Student: A tryptophan sits just before the paired cysteines of our target, a TlpA family protein disulfide reductase from a Chitinophagaceae bacterium. How does a nanobody fit around it?

The target sequence: MGNPVSLADFKGKYVLLDFWASWCVPCRAENPNIVKAFRTYKDKGFTVLGVALERPDDKQLWMDAIHKDQLTWTQVSDFKFWNNDVAKLYGIAAVPQNFLIDPNGKIIEKNIKGEELEKMLTELFVN

The starting nanobody: QVQLAETGGGLVQPGGARTLSCAASESFFRALALGWYRQAPGKPRELVAEITSKGKTYYGDSLKGRFTISRDNAANTVNLQMNNLAPEDTALYYCNAQKGRSDYVRAYWGQGTQVTVSS

Computed backbone of the complex, before any changes:
Amino acid sequence: MGNPVSLADFKGKYVLLDFWASWCVPCRAENPNIVKAFRTYKDKGFTVLGVALERPDDKQLWMDAIHKDQLTWTQVSDFKFWNNDVAKLYGIAAVPQNFLIDPNGKIIEKNIKGEELEKMLTELFVN
Amino acid sequence: QVQLAETGGGLVQPGGARTLSCAASESFFRALALGWYRQAPGKPRELVAEITSKGKTYYGDSLKGRFTISRDNAANTVNLQMNNLAPEDTALYYCNAQKGRSDYVRAYWGQGTQVTVSS
Repeated sequence: MGNPVSLADFKGKYVLLDFWASWCVPCRAENPNIVKAFRTYKDKGFTVLGVALERPDDKQLWMDAIHKDQLTWTQVSDFKFWNNDVAKLYGIAAVPQNFLIDPNGKIIEKNIKGEELEKMLTELFVN
Repeated sequence: QVQLAETGGGLVQPGGARTLSCAASESFFRALALGWYRQAPGKPRELVAEITSKGKTYYGDSLKGRFTISRDNAANTVNLQMNNLAPEDTALYYCNAQKGRSDYVRAYWGQGTQVTVSS
């Protein structure tokens, strides 16, 4: 079963499906690497979909984190915390986690971060 | 071996009260947050209450101030006081912890304790 949100909106692009949260310190530490990747490759067929596992009353904390960390790509949350519907669909039990999805909707990598993310995107878009 | 263990479930009459207790191992008691979720038959699991290591509390919308979460540092437990119980509160109640590691935060779950409110 495909993810109704990511598959419908992202045909023809590589998508980093990024599970994170405003309260997640390791997620916040990784965000600058994702920002760099997005800015470098967004005009070359790459984008990010952020799925945040936020508590029911934390919409403002989520929006503040998006602004502070410069997360200028598509961001969604259903505010169901660990019961987030997209997170359950993808079997997420920890954050941060991600999936790299190719232009046909196929998952081709999981949990790529830091320098590994940069290396992977260089190989996809430069080499 | 037991990281999170729930006690205090059982049968209760409408309007009654009950306290659930989650005993946590030392490392899990010091987690970022501990809390309670519940799952009624045929319903998705939902947040009941959570208390962070700094003492901040959160409550699910459906509880309307009837439930109180607290920490007992001497016993390494997190307790859920439930008042004015109704049949709609019948559910399997799970203790939950969010424990950080160097590069992720993971959710951990207990086995659950059943609370049944007679109709």

Tutor: Every structure and outcome here is computed, not measured. That tryptophan, target Trp23, meets the binder's CDR3 loop, which also makes backbone hydrogen bonds with target Ala93 and Val95. Numbering is sequential along each chain, rather than by an antibody scheme. Each mutant is compared with the parent, the best design so far.

Student: In CDR3, binder Tyr104 rests against target Ala94. Is the Tyr104 to Gly mutant a stronger binder?

Tutor: No, it is predicted to be weaker, with no reliable placement on the target. Losing the side chain may both remove packing and loosen the loop.

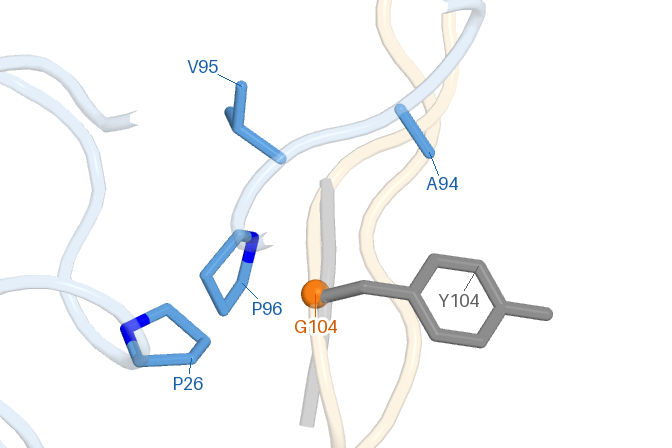
Tyr104 to Gly, with the old side chain gray, the new residue orange, and target Pro26, Ala94, Val95 and Pro96 blue. Dashes in these pictures mark polar contacts in a single prediction; the description keeps to bonds found in a majority of the models.

Student: Binder Val105 touches target Trp23, binder Ala107 touches target Trp82, and they make those backbone bonds. Might Tyr104 to Gly, Val105 to Thr and Ala107 to Ser together bind more poorly?

Tutor: Yes, far poorer binding is expected. The new contacts are uncertain, but hydroxyls may be costly to bury against tryptophans.

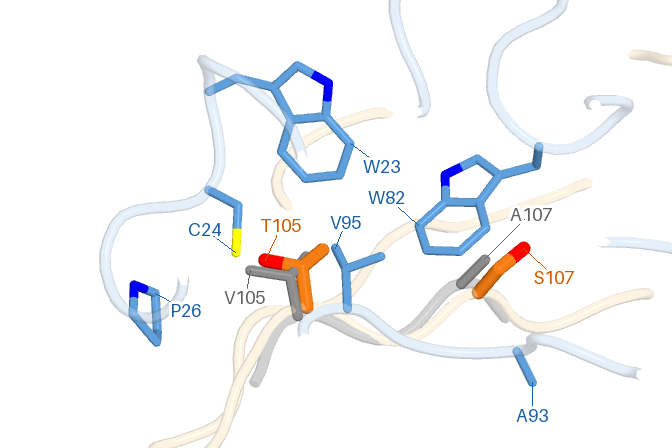
Val105 to Thr and Ala107 to Ser, near target Trp23, Trp82, Ala93 and Val95.

Student: In CDR2, binder Glu50 touches target Phe81 and forms a salt bridge with target Arg55. Would Glu50 to Met, Tyr104 to Ile and Val105 to Ile improve on the parent?

Tutor: No, a predicted setback, with no dependable structure. Methionine cannot keep the salt bridge, a plausible cost, though the changes are not separated here.

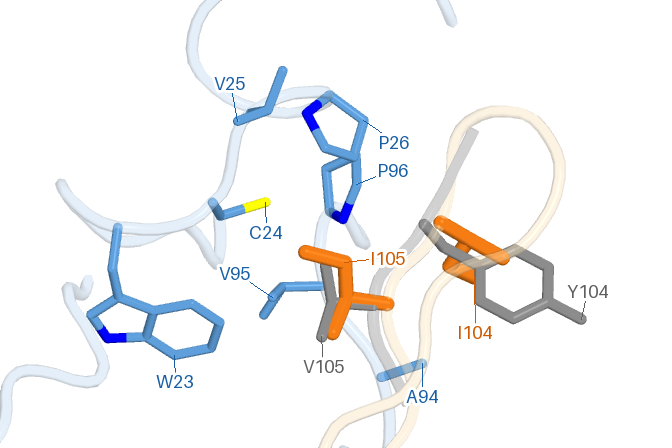
Val105 to Ile and Tyr104 to Ile, near target Trp23, Pro26, Ala94 and Val95.

Student: CDR3's Asp103 grazes target Pro26, Pro96 and Lys113. Is Asp103 to Tyr likely to gain or lose affinity?

Tutor: Likely to lose it. The ring's position is unresolved; it might crowd the prolines, or the binder might miss a weak attraction to the lysine.

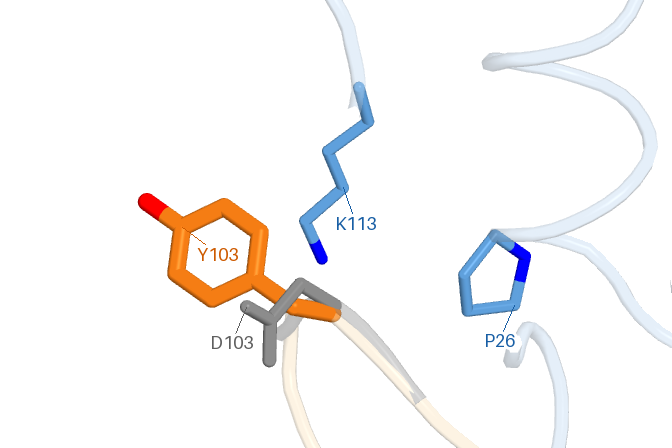
Asp103 to Tyr, beside target Pro26 and Lys113.

Student: Phe28, in CDR1, has no consistent target contact. What verdict would you give Phe28 to Leu?

Tutor: Neutral; predicted binding is flat. Leucine finds no lasting contact either, which probably explains it. The parent stays.

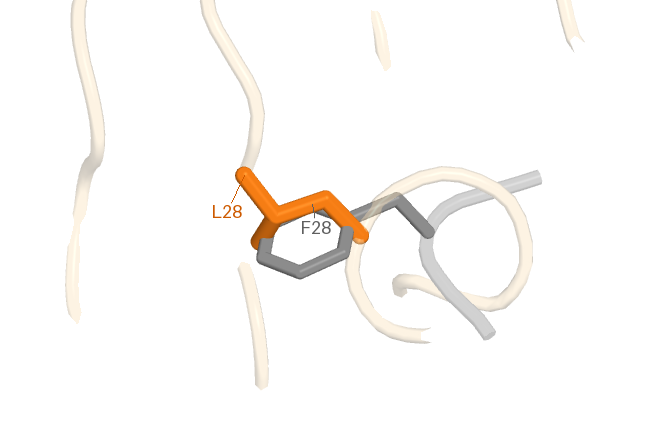
Phe28 to Leu, with no target residue close enough to draw.

Student: Back to binder Val105, against target Trp23 and backbone-bonded to target Val95. Is Val105 to Met stronger?

Tutor: No, it is modelled as weaker, without a convincing pose. A long, flexible side chain may support that backbone pairing less well than compact, branched valine.

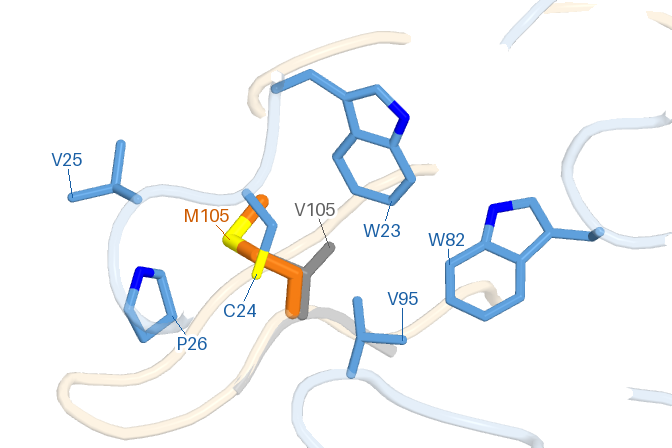
Val105 to Met, among target Trp23, Cys24, Pro26 and Val95.

Student: At that same position, might Val105 to Tyr bind more poorly?

Tutor: Yes, poorer binding is expected. No clear arrangement emerges, but the space beside target Trp23 may be too small for a ring.

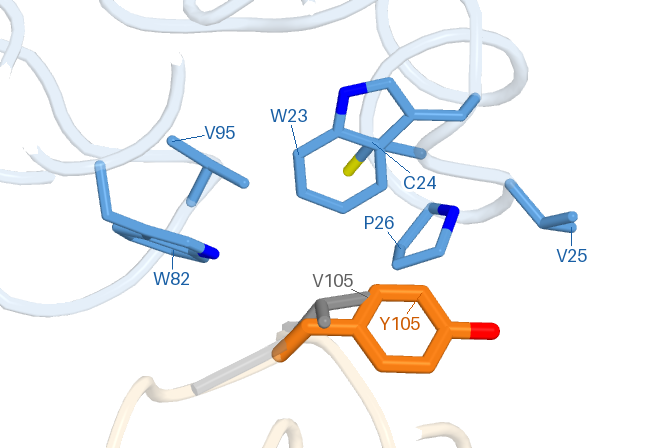
Val105 to Tyr, among target Trp23, Pro26, Trp82 and Val95.

Student: In CDR3, Gln98 lies against target Phe81 and Trp82, while binder Ser102 and Asp103 brush target Pro26. Would Gln98 to Arg, Ser102 to Asp and Asp103 to Ser improve our hit?

Tutor: No, the prediction is a setback, with uncertain geometry. Arginine might be repelled by nearby target Arg55, but moving the binder's negative charge could also matter.

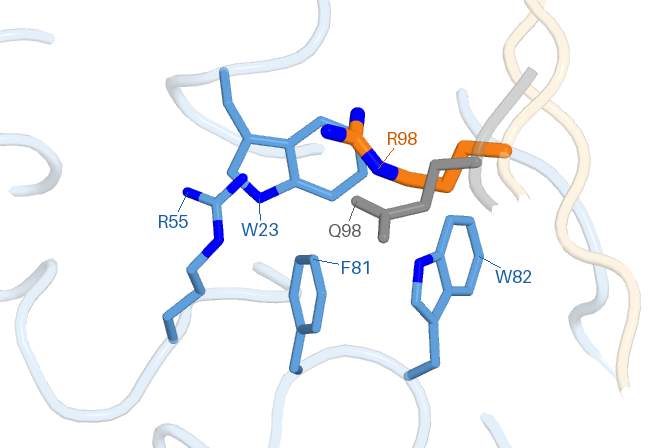
Gln98 to Arg, near target Trp23, Arg55, Phe81 and Trp82.

Student: Take binder Ser102 alone, with its slight touch on target Pro26. Does Ser102 to Ala gain or lose affinity?

Tutor: Likely neither; computed affinity holds. Alanine skims the same proline, suggesting the hydroxyl adds little. Serine stays.

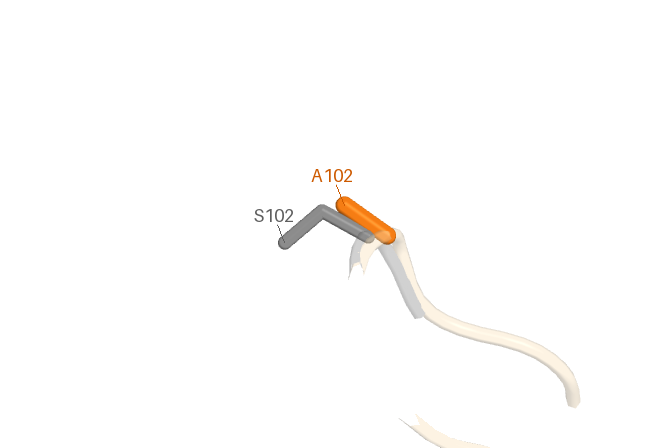
Ser102 to Ala, with no target residue within drawing range.

Student: Ala33, in CDR1, only just reaches target Arg55. Your verdict on Ala33 to Ser?

Tutor: Favourable; predicted binding goes up, and this becomes the parent. Serine has no steady contact itself, but binder Gln98 gains a hydrogen bond to target Trp82, so the benefit may be indirect.

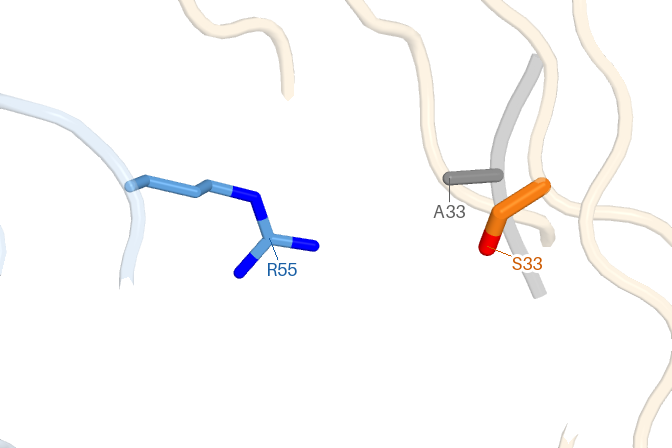
Ala33 to Ser, with target Arg55.

Student: CDR3's Arg106 leans on target Ala94. Is Arg106 to Pro stronger than this new parent?

Tutor: No, it is predicted to be weaker. Proline only grazes target Ala93 and Ala94, although binder Glu50 gains packing on target Arg55, and binder Tyr58 on target Asp58. Proline's rigid ring may suit this backbone-paired stretch poorly.

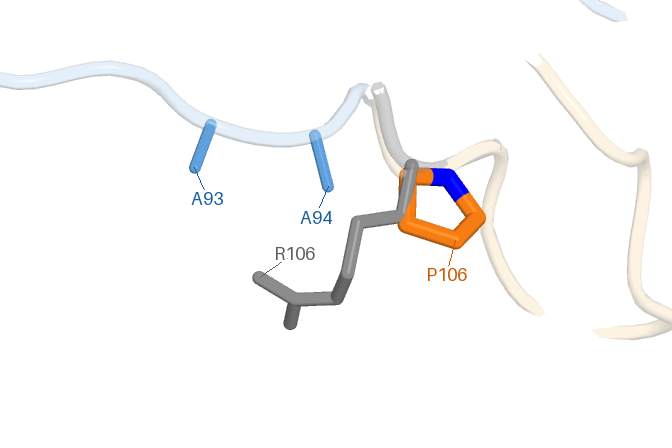
Arg106 to Pro, beside target Ala93 and Ala94.

Student: In this parent, Val105 touches both Trp23 and Pro26 of the target. Might Val105 to Ile alone bind more poorly?

Tutor: No; predicted binding is similar. Isoleucine keeps those contacts and the backbone bond to target Val95, and also reaches target Cys24. Like valine, it branches next to the backbone, which may be why it is tolerated where methionine and tyrosine are not. Valine stays.

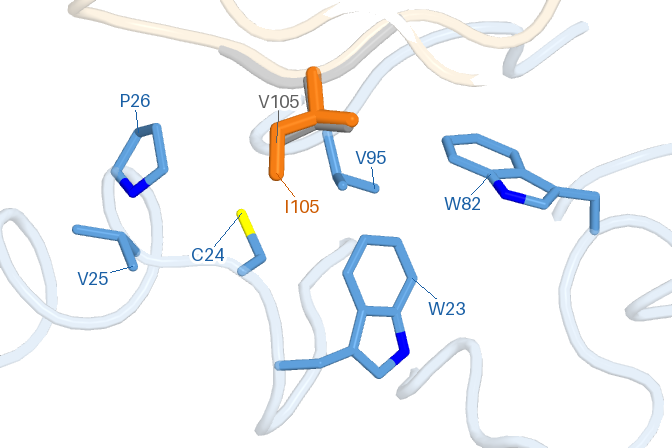
Val105 to Ile, among target Trp23, Cys24, Pro26 and Val95.

Student: Gly100, in CDR3, makes no regular target contact. Is Gly100 to Glu likely to gain or lose affinity?

Tutor: Neither; affinity is expected to hold. Glutamate just brushes target Val25 and Pro26, perhaps too lightly to matter, and the parent is unchanged.

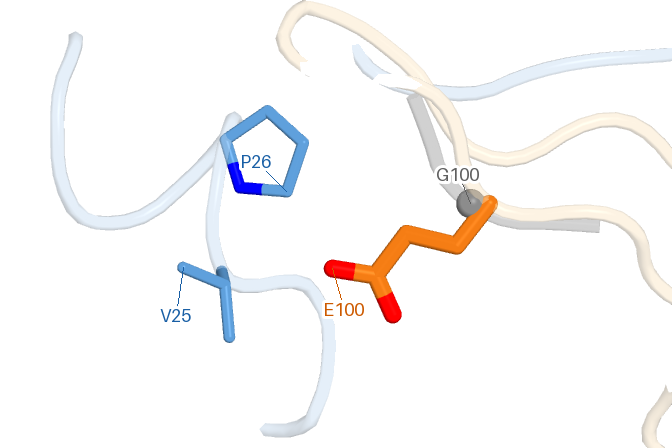
Gly100 to Glu, near target Val25 and Pro26.

Student: CDR2's Tyr58 rests on target Arg55, and binder Gln98 meets target Phe81 and hydrogen-bonds to target Trp82. What about Tyr58 to Trp, Gln98 to Met and Gly100 to Glu together?

Tutor: Favourable; modelled binding rises, and all three are carried forward. Binder Trp58 lies on target Pro56 and hydrogen-bonds to target Asp57. Binder Met98 gives up glutamine's hydrogen bond but touches target Trp23, Phe81 and Trp82, and a flexible, nonpolar chain plausibly suits those rings. Binder Glu100 contacts target Val25 and Pro26, while binder Glu50 gains packing on target Arg55. Gly100 to Glu is neutral alone, but no single change can take the credit.

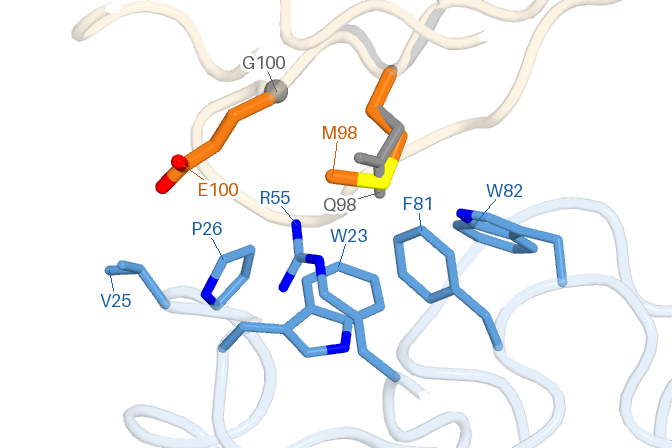
Gln98 to Met and Gly100 to Glu, with target Trp23, Val25, Pro26, Phe81 and Trp82.

Student: So binder Met98 sits among those rings, with Asp103 still skimming target Lys113 and Ala107 against target Trp82. Do Met98 to Ile, Asp103 to Val and Ala107 to Leu make a stronger binder?

Tutor: No, a much weaker one is predicted, with no trustworthy pose. Leucine may crowd the tryptophan and disrupt the backbone bond to target Ala93, though either other change could contribute.

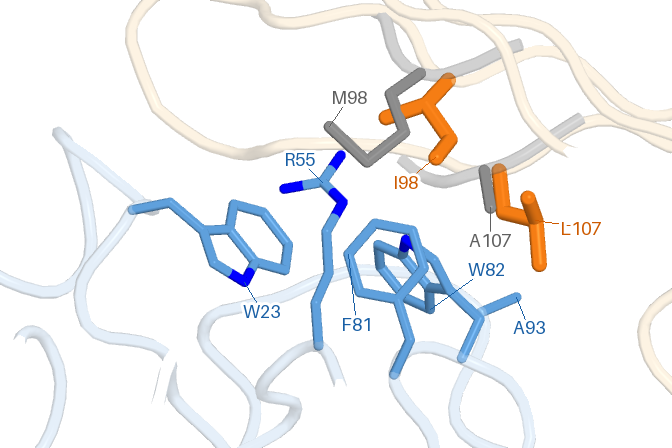
Met98 to Ile and Ala107 to Leu, near target Trp23, Phe81, Trp82 and Ala93.

Student: Thr52, in CDR2, has no stable target contact. Might Thr52 to Gln bind more poorly?

Tutor: No; it is expected to bind better, and becomes the parent. The longer polar side chain just reaches target Arg55, but so faint a contact does not really explain the gain.

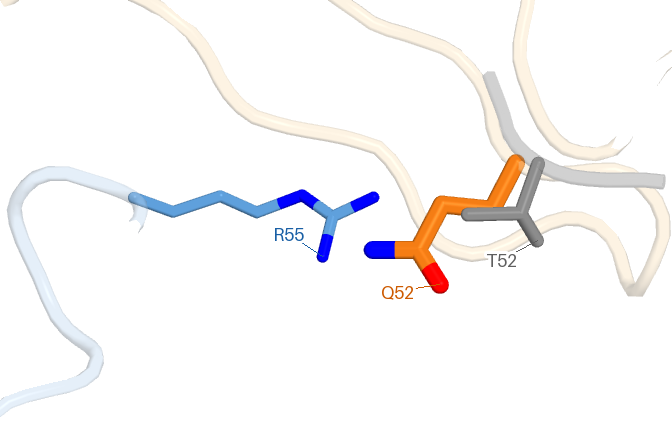
Thr52 to Gln, beside target Arg55.

Student: Binder Tyr104 still rests on target Ala94. Would swapping the parent for the Tyr104 to Arg mutant improve our hit?

Tutor: No, it is predicted to be a lateral move, so tyrosine stays. Arginine lies against target Ala94 and Val95, and binder Glu100 picks up packing on target Pro26, apparently a contact that comes and goes. Arginine's long stem may supply packing that glycine cannot.

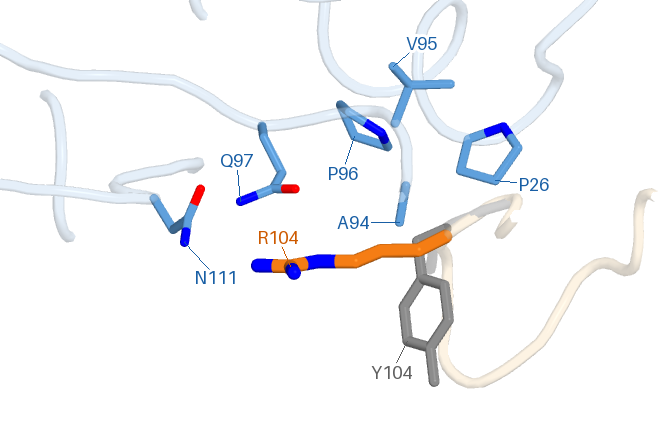
Tyr104 to Arg, near target Pro26, Ala94, Val95 and Pro96.

Student: Which design comes out best overall?

Tutor: The one carrying Ala33 to Ser, Thr52 to Gln, Tyr58 to Trp, Gln98 to Met and Gly100 to Glu. It is predicted to bind far better than the start, with a confidently modelled interface.

Its sequence: QVQLAETGGGLVQPGGARTLSCAASESFFRALSLGWYRQAPGKPRELVAEIQSKGKTWYGDSLKGRFTISRDNAANTVNLQMNNLAPEDTALYYCNAMKERSDYVRAYWGQGTQVTVSS

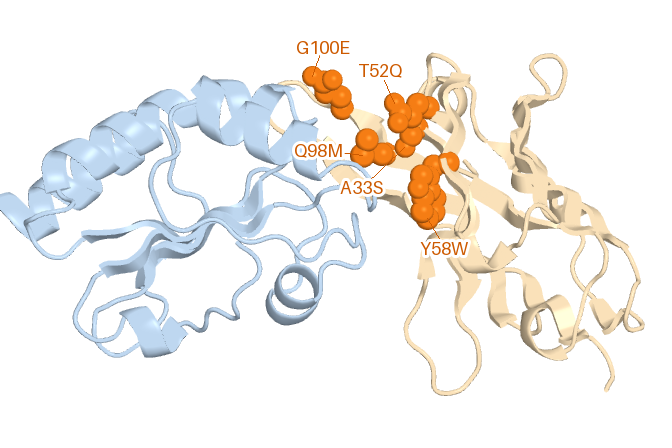
The whole final complex, with the target pale blue, the binder pale orange and side chains that differ from the start as orange spheres.

Student: What does this target want from a binder?

Tutor: The predictions favour a CDR3 whose backbone pairs with target Ala93 and Val95, with closely fitting side chains against target Trp23, Phe81 and Trp82. On the binder, that means valine or isoleucine at 105, tyrosine or arginine at 104, and Arg106 retained. Small Ala107 and flexible Met98 also appear suitable, though that evidence comes from combined changes.

In CDR2, the favoured design keeps acidic Glu50 paired with target Arg55 and sets aromatic Trp58 against target Pro56 and Asp57. From the framework, Tyr37 and Arg45 meet target Asn83, and Trp109 meets target Trp82, although no mutant probes them. Binder Ser33 and Gln52 improve predicted binding with little direct contact.

The predictions argue against glycine at binder position 104, methionine or tyrosine at 105, proline at 106 and tyrosine at 103. Less certainly, they discourage removing the charge at 50, putting arginine or isoleucine at 98, adding hydroxyls at 105 and 107, or enlarging 107.